The target is a DUF86 domain-containing protein from the TACK group, possibly a single domain of it: MGLRDIDKEYVGKLIADINSTITEILSYTSSKPFEELSSVERYAVRYLLVTLAEALMALAIHLAKRVYNRAPETPIHALTILRDAGLLTIDECDELIKLLRLRNLLVHRYWVIDDEKIYNSIKRGFKAVYSFIEGLERLLGNV

The starting design was a 64-residue minibinder: QIKISPAELALRAYAEIVRLLRENPNDPELQKILQILEKILEELDKEGAKEASSDEDKEFMDSL

This is the structural model for those sequences.
Amino acid sequence: MGLRDIDKEYVGKLIADINSTITEILSYTSSKPFEELSSVERYAVRYLLVTLAEALMALAIHLAKRVYNRAPETPIHALTILRDAGLLTIDECDELIKLLRLRNLLVHRYWVIDDEKIYNSIKRGFKAVYSFIEGLERLLGNV
Amino acid sequence: QIKISPAELALRAYAEIVRLLRENPNDPELQKILQILEKILEELDKEGAKEASSDEDKEFMDSL
């Protein structure tokens, strides 16, 4: 409905940041098993996940406001608005909410982090993120 | 009044040093700074561990 209110340049930058961030995460996790990751690499992955989640938060909030004319109270609320509007499936929304919850732990409760569990989750991939971006790109312009 | 947590600040600094080390991997000053930041992160983890972790935290980590 409000597709003309969208900031396409901003959205394009967020999508590029999301893709490059995932590529950088995978550069650490795809080449070696968890026990061979140094502490430097483990902390780099933590920061990259924070960056990824923040880009997704910004994108979700922008879309809720500019496309669906809703004022989300939180980034998680923004994701549920996108789910209810049909841009995200229930499963995709649940996976993205998990990523936002992980970001909160990484920033505020970092002592509870289990880096091996994060590594194993990354090995299962970022399908919900890619599906979100593909759905968004279809929304914006028949590509 | 600082809104960013010490851990988030340390993680951001750590990532910047890692990026600089890609360009200058044998720079002894950058290596030294990285070691200091790693020690800071380890000490923040220890100080945070004195705060309780909850069953909800562990269940969330298991759900990933």

The site on the target was mostly helical. One stretch presented V40, Y43 and Y47, with the charged R46 and E54 nearby. Another ran from K98 to R124 and mixed basic side chains with the hydrophobic L102, L105, Y110 and W111. The starting binder could not be placed on the target reliably.

All structures and binding effects here were predicted, and none was measured. Each mutant was made from the incumbent, the best design up to that point, and all mutations were in the binder.

## Mutant 1: G48A/A52P

G48A/A52P left predicted binding about the same. Alanine in helix 2 and proline in the following loop would both restrict the backbone, but neither version had a dependable pose from which to read contacts. The starting design remained the incumbent.

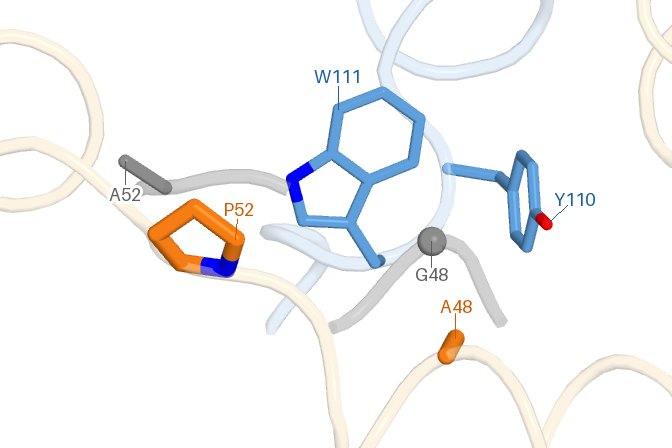
G48A/A52P with target Y110 and W111, showing old side chains in gray, new ones in orange and target residues in blue. Here and below, any dashes link polar atoms that lie close in one sampled model; the description keeps to bonds found in a majority of the models.

## Mutant 2: L34F/A52V

L34F/A52V made no appreciable difference to the modelled interaction. With larger hydrophobic side chains in helix 2 and the loop, the binder's placement was still uncertain, and neither mutation was kept.

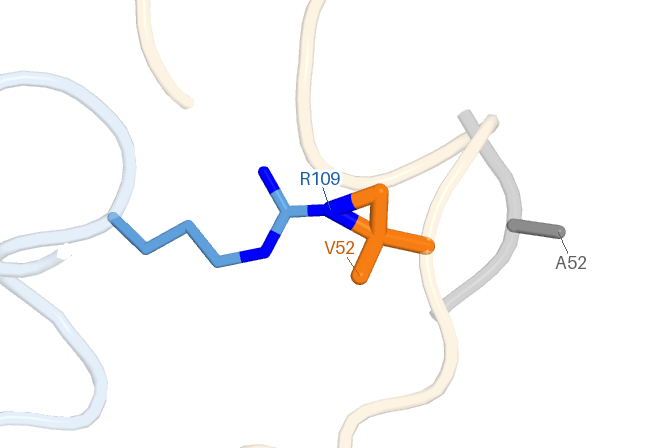
A52V and target R109, with the old binder laid onto the new pose.

## Mutant 3: Y14E/F60V

Y14E/F60V was predicted to be neutral and was not carried forward. It removed aromatic rings from helices 1 and 3, but without a reliable pose on either side, this said little about their value in a formed interface.

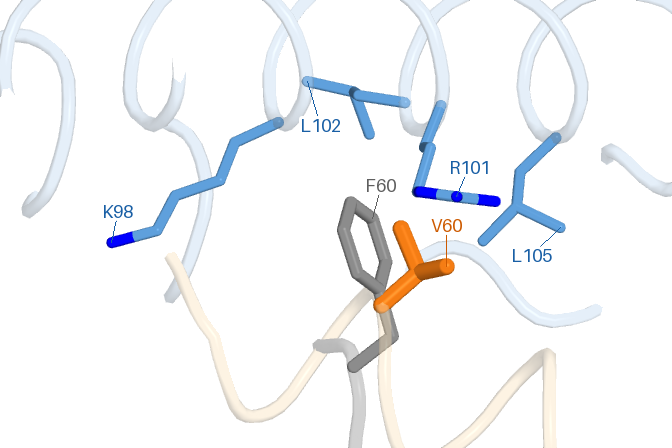
F60V with target K98, R101, L102 and L105.

## Mutant 4: E38L

E38L was predicted to bind better and became the incumbent. The binder now had a credible pose, in which L38 on helix 2 rested against target S39 and Y43. Leucine can cover a tyrosine ring without the cost of burying a charge, which probably helped to anchor the helix.

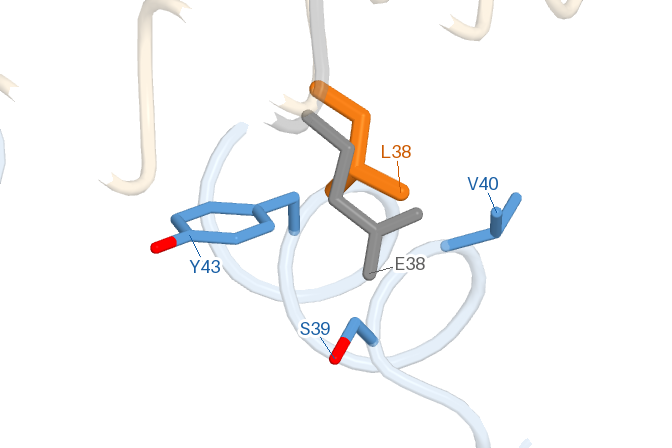
E38L with target S39, V40 and Y43.

## Mutant 5: Y14F/E42Q

With Y14F/E42Q the modelled interaction got stronger, and both mutations were kept. On helix 1, Y14 had hydrogen-bonded to the backbone of target V40 while lying against V40 and Y43. F14 gave up that bond but retained the packing, so the hydroxyl appeared dispensable.

On helix 2, residue 42 only grazed target S39 and Y43 before and after, while binder D45 gained contact with Y43. A less polar, less acidic face may have suited this patch, but neither mutation was tested alone.

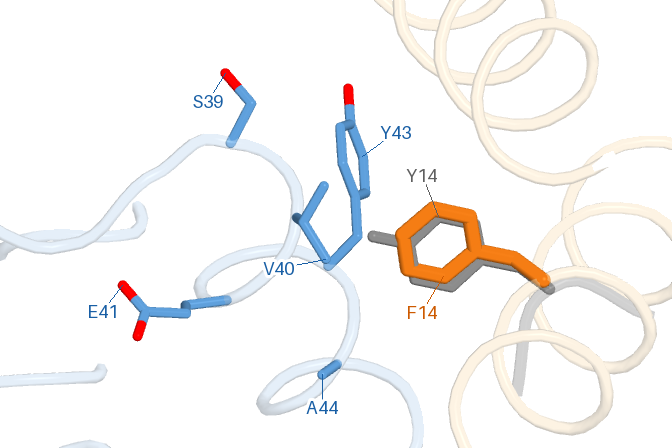
Y14F with target S39, V40, E41, Y43 and A44.

## Mutant 6: D57I

D57I gave a poorer predicted binder and was dropped. D57, on helix 3, had touched target R109 and V112 and formed a salt bridge with R109. Isoleucine still touched both and also reached target L105, while binder R22 met target E24. The extra packing apparently did not make up for the lost charge pair.

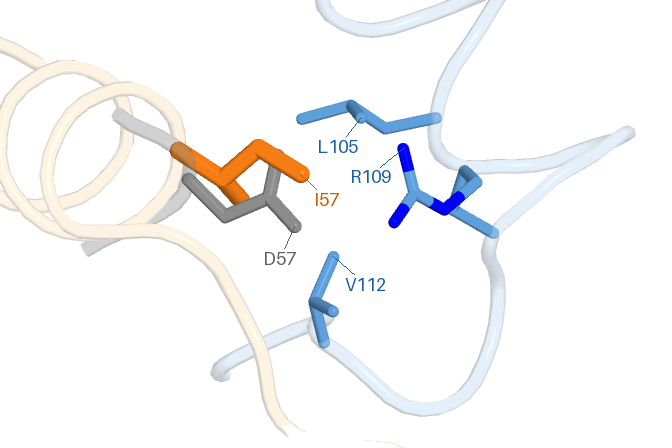
D57I with target L105, R109 and V112.

## Mutant 7: D57N/F60I

D57N/F60I weakened the modelled interaction, so the incumbent stood. N57 contacted target L105 instead of R109 and V112, and the salt bridge was gone. Further along helix 3, F60 had spanned target K98, R101, L102 and L105, whereas I60 reached only R101 and L105, although binder L64 picked up L102. The lost charge, the lost ring or both could have been responsible.

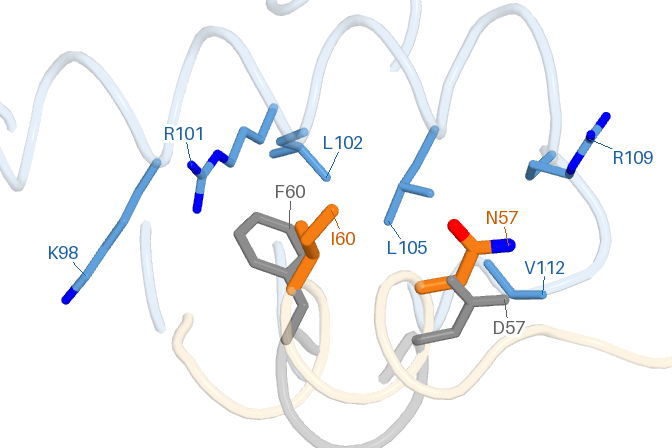
D57N/F60I with target K98, R101, L102, L105, R109 and V112.

## Mutant 8: E8Q

E8Q was predicted to be tolerated, with no clear gain, and was not adopted. E8 on helix 1 had formed a salt bridge with target R103 but also sat near the like-charged target E54. Glutamine hydrogen-bonded to E54 instead and stayed against target V107. Elsewhere, binder L11 lost contact with target R46, and binder R12 lost its salt bridge to E54. Relief of the repulsion may have roughly offset these losses.

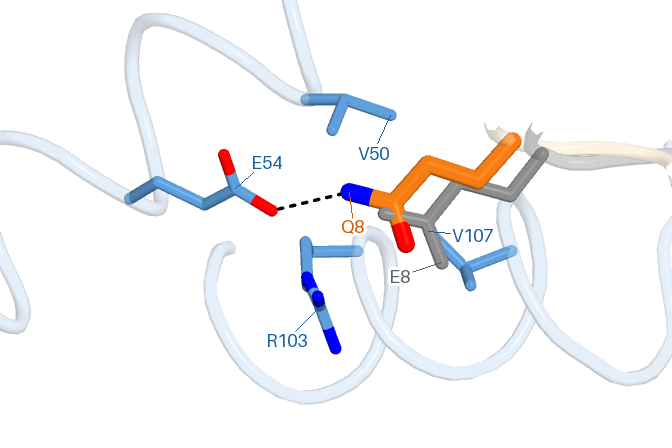
E8Q with target V50, E54, R103 and V107.

## Mutant 9: G48T

G48T was predicted to be severely damaging and was discarded. G48 on helix 2 had just brushed target W111, and with threonine there the binder no longer had a trustworthy pose. A branched side chain may not have fitted so near the indole, or may have disturbed the helix. The earlier G48A was no test of this space, since that binder had no reliable pose to lose.

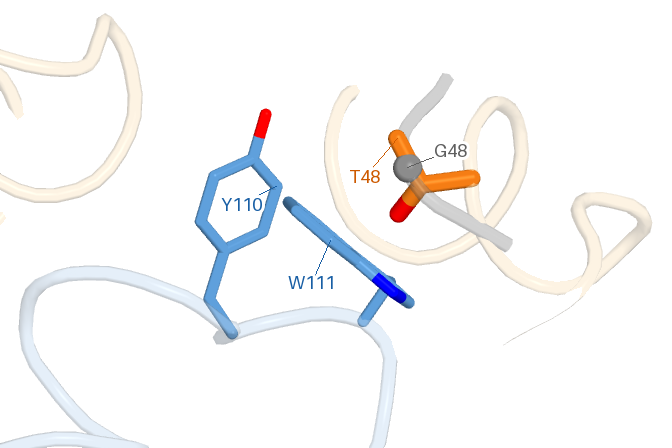
G48T with target Y110 and W111.

## Mutant 10: V18A

The V18A mutant was predicted to bind worse and was set aside. V18 on helix 1 had made only glancing contact with target Y28 and V40, and alanine made no consistent contact. Such light touches hardly explained the result, though valine may have helped to fill the edge of the patch.

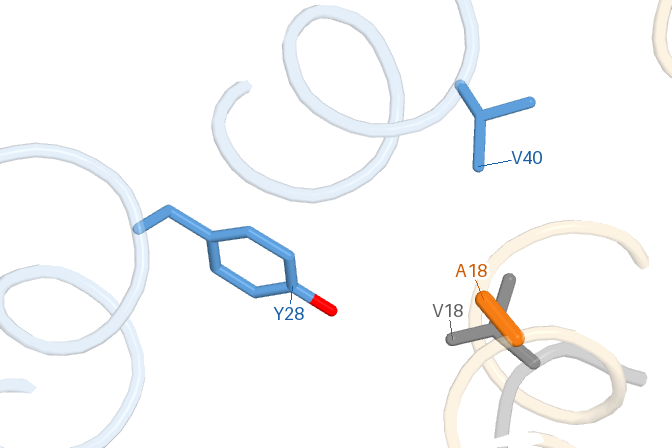
V18A with target Y28 and V40.

## Mutant 11: L44F

L44F strengthened the modelled interaction and gave a new incumbent. Both side chains lay against target Y110 from helix 2, but phenylalanine plausibly offered the tyrosine a broader, flatter partner. The gain came even though binder S5 lost a hydrogen bond to the backbone of target V107 and binder L11 lost contact with target R46.

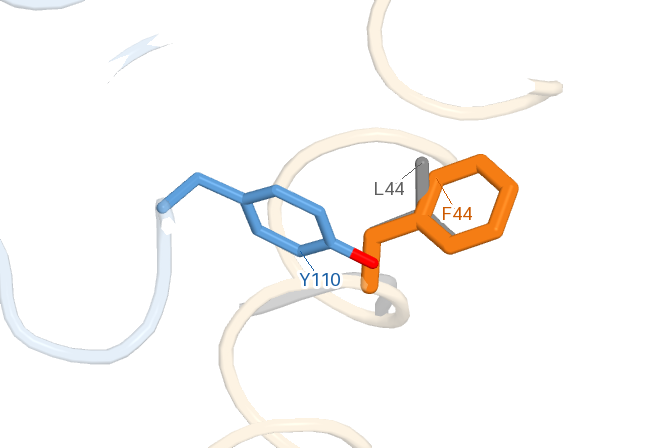
L44F with target Y110.

## Mutant 12: L38F

L38F produced a far poorer predicted binder and was rejected. F38 kept leucine's contacts with target S39 and Y43 and added V40, while binder Q42 lost its packing against Y43. Those changes did not account for so large a drop. One possibility is that the ring crowded a space already well filled by leucine.

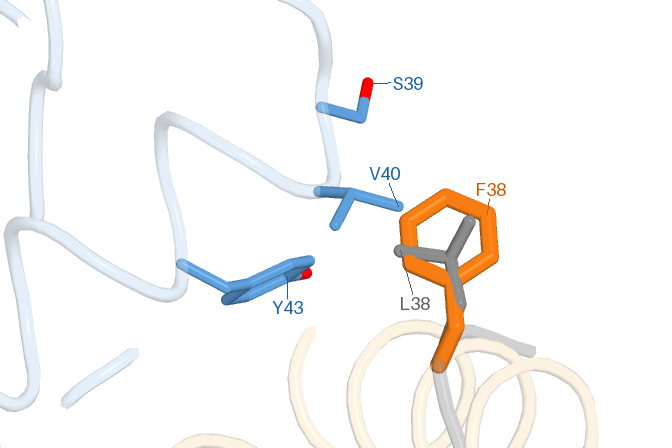
L38F with target S39, V40 and Y43.

## Mutant 13: A7E/F44N

Predicted binding got worse with A7E/F44N, and neither mutation was retained. Position 7 on helix 1 and position 44 both still touched target Y110, but now with polar groups, probably a poorer match for its ring. At target Y43, binder L41 gained a backbone hydrogen bond and binder L11 lost contact. The effects of the two mutations could not be separated.

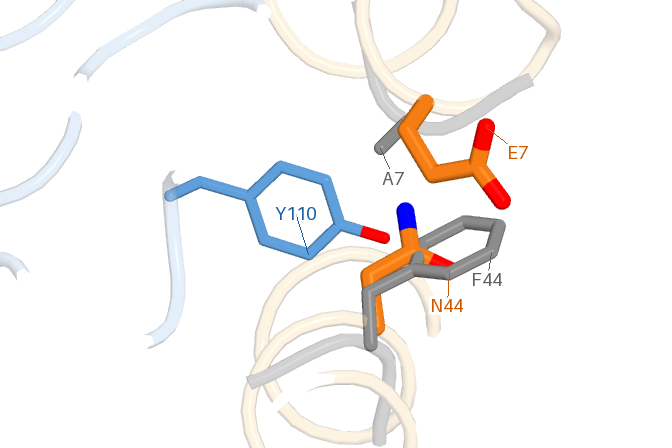
A7E/F44N with target Y110.

## Mutant 14: E51Q/D62E

E51Q/D62E was predicted to be advantageous, and the pair joined the incumbent. Loop residue 51 lay against target W111 before and after, and residue 62 on helix 3 kept its salt bridge to target K117. The unchanged contacts left the gain unexplained. A neutral amide beside the indole might have helped, as might a longer reach toward the lysine.

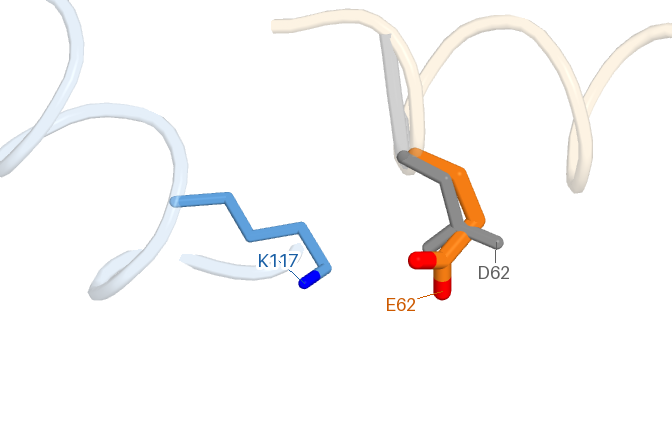
D62E with target K117.

## Mutant 15: F44I/L64W

The modelled interaction got much weaker with F44I/L64W, which was not kept. I44 still touched target Y110. At the binder's C-terminus, L64 had made a backbone hydrogen bond to target R124, whereas W64 spread across target K98, L99, L102 and S121.

Binder S5 regained its bond to the backbone of target V107, binder M61 met target I118, and binder G48 lost a backbone hydrogen bond to target W111. The added contacts did not rescue the design, and this pair alone could not show which mutation did the harm.

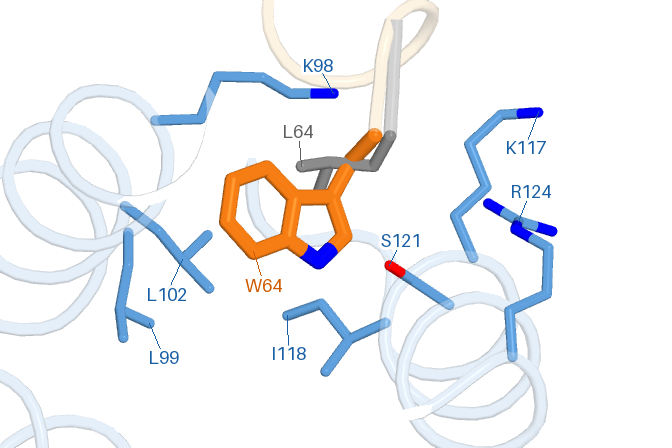
L64W with target K98, L99, L102, K117, I118, S121 and R124.

## Mutant 16: E56N

E56N was predicted to bind about as well as the incumbent, which stayed in place. Neither side chain at this helix 3 position engaged the target consistently. The backbone hydrogen bond from binder G48 to target W111 disappeared here too, suggesting that it mattered little.

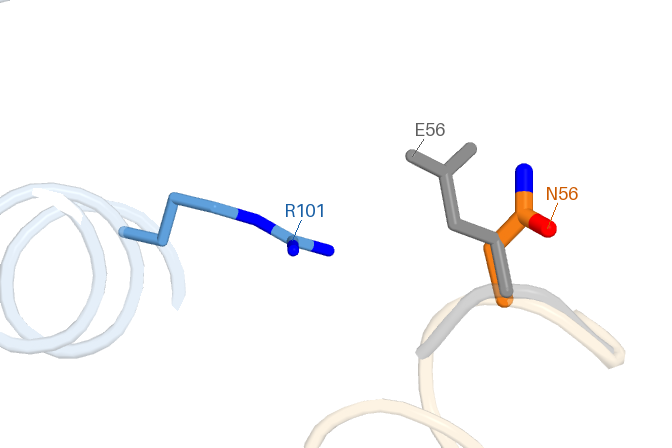
E56N with target R101.

## Mutant 17: F44I

F44I alone was predicted to bind far worse, so phenylalanine stayed. I44 remained against target Y110. Binder S5 and L41 gained hydrogen bonds involving backbone, to target V107 and Y43 respectively, while binder G48 lost its bond to target W111.

This mutation was thus enough for a large drop like that of mutant 15, leaving the effect of L64W unresolved. Designs with leucine, asparagine or isoleucine here all trailed their phenylalanine counterparts, which suggested that Y110 favored an aromatic partner. Isoleucine's branching near the backbone may have added a further penalty.

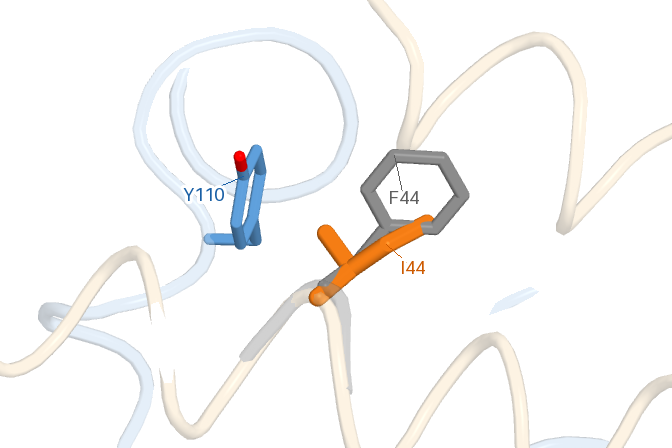
F44I with target Y110.

## Mutant 18: A15G

A15G yielded a better predicted binder and was kept. A15 on helix 1 had sat against target Y47, which glycine scarcely reached. Binder E16, however, now packed against Y47 and hydrogen-bonded to it, and binder R19 formed a salt bridge with target E24. Binder L11 lost contact with target Y43, and binder G48 lost its bond to target W111.

Glycine usually costs helix stability, but removing the methyl group may have let the helix settle so that neighboring side chains could reach the target.

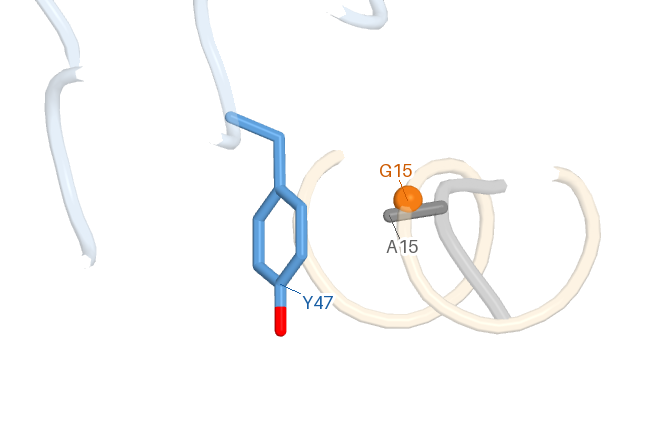
A15G with target Y47.

## The final design and what the predictions favored

Mutant 18 was the best design overall. It carried Y14F/A15G/E38L/E42Q/L44F/E51Q/D62E, had a confidently modelled interface and was predicted to bind far better than the start.

Its sequence was: QIKISPAELALRAFGEIVRLLRENPNDPELQKILQILLKILQEFDKEGAKQASSDEDKEFMESL

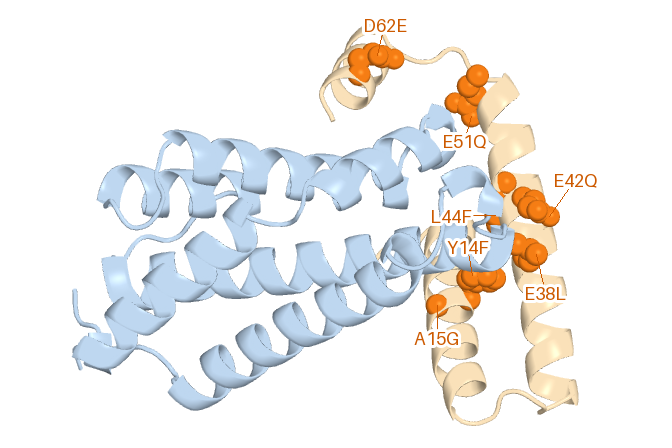
The whole final complex, with the target in pale blue, the binder in pale orange and side chains that differ from the start as orange spheres.

The predictions favored closely fitted hydrophobic side chains against the target's tyrosines: leucine at binder position 38 for Y43, and phenylalanine at 44 for Y110. Binder F14, L34 and L41 completed the cover over target V40 and Y43, while binder F60 and M61 lay against target L105, though none of these was tested singly. Near target Y47, glycine was preferred to alanine at binder position 15, and valine did better than alanine at 18.

Charge pairs surrounded this packing. The best supported was binder D57 with target R109. The final model also paired binder R12 with target E54, R19 and R22 with target E24, D45 with target R46, and E62 with target K117.

The predictions argued against phenylalanine or glutamate at binder position 38, isoleucine at 44, threonine at 48 and removal of the acid at 57, and probably against polar side chains facing target Y110. They favored a binder that kept leucine at 38, an aromatic ring at 44, glycine at 15 and 48, and aspartate at 57.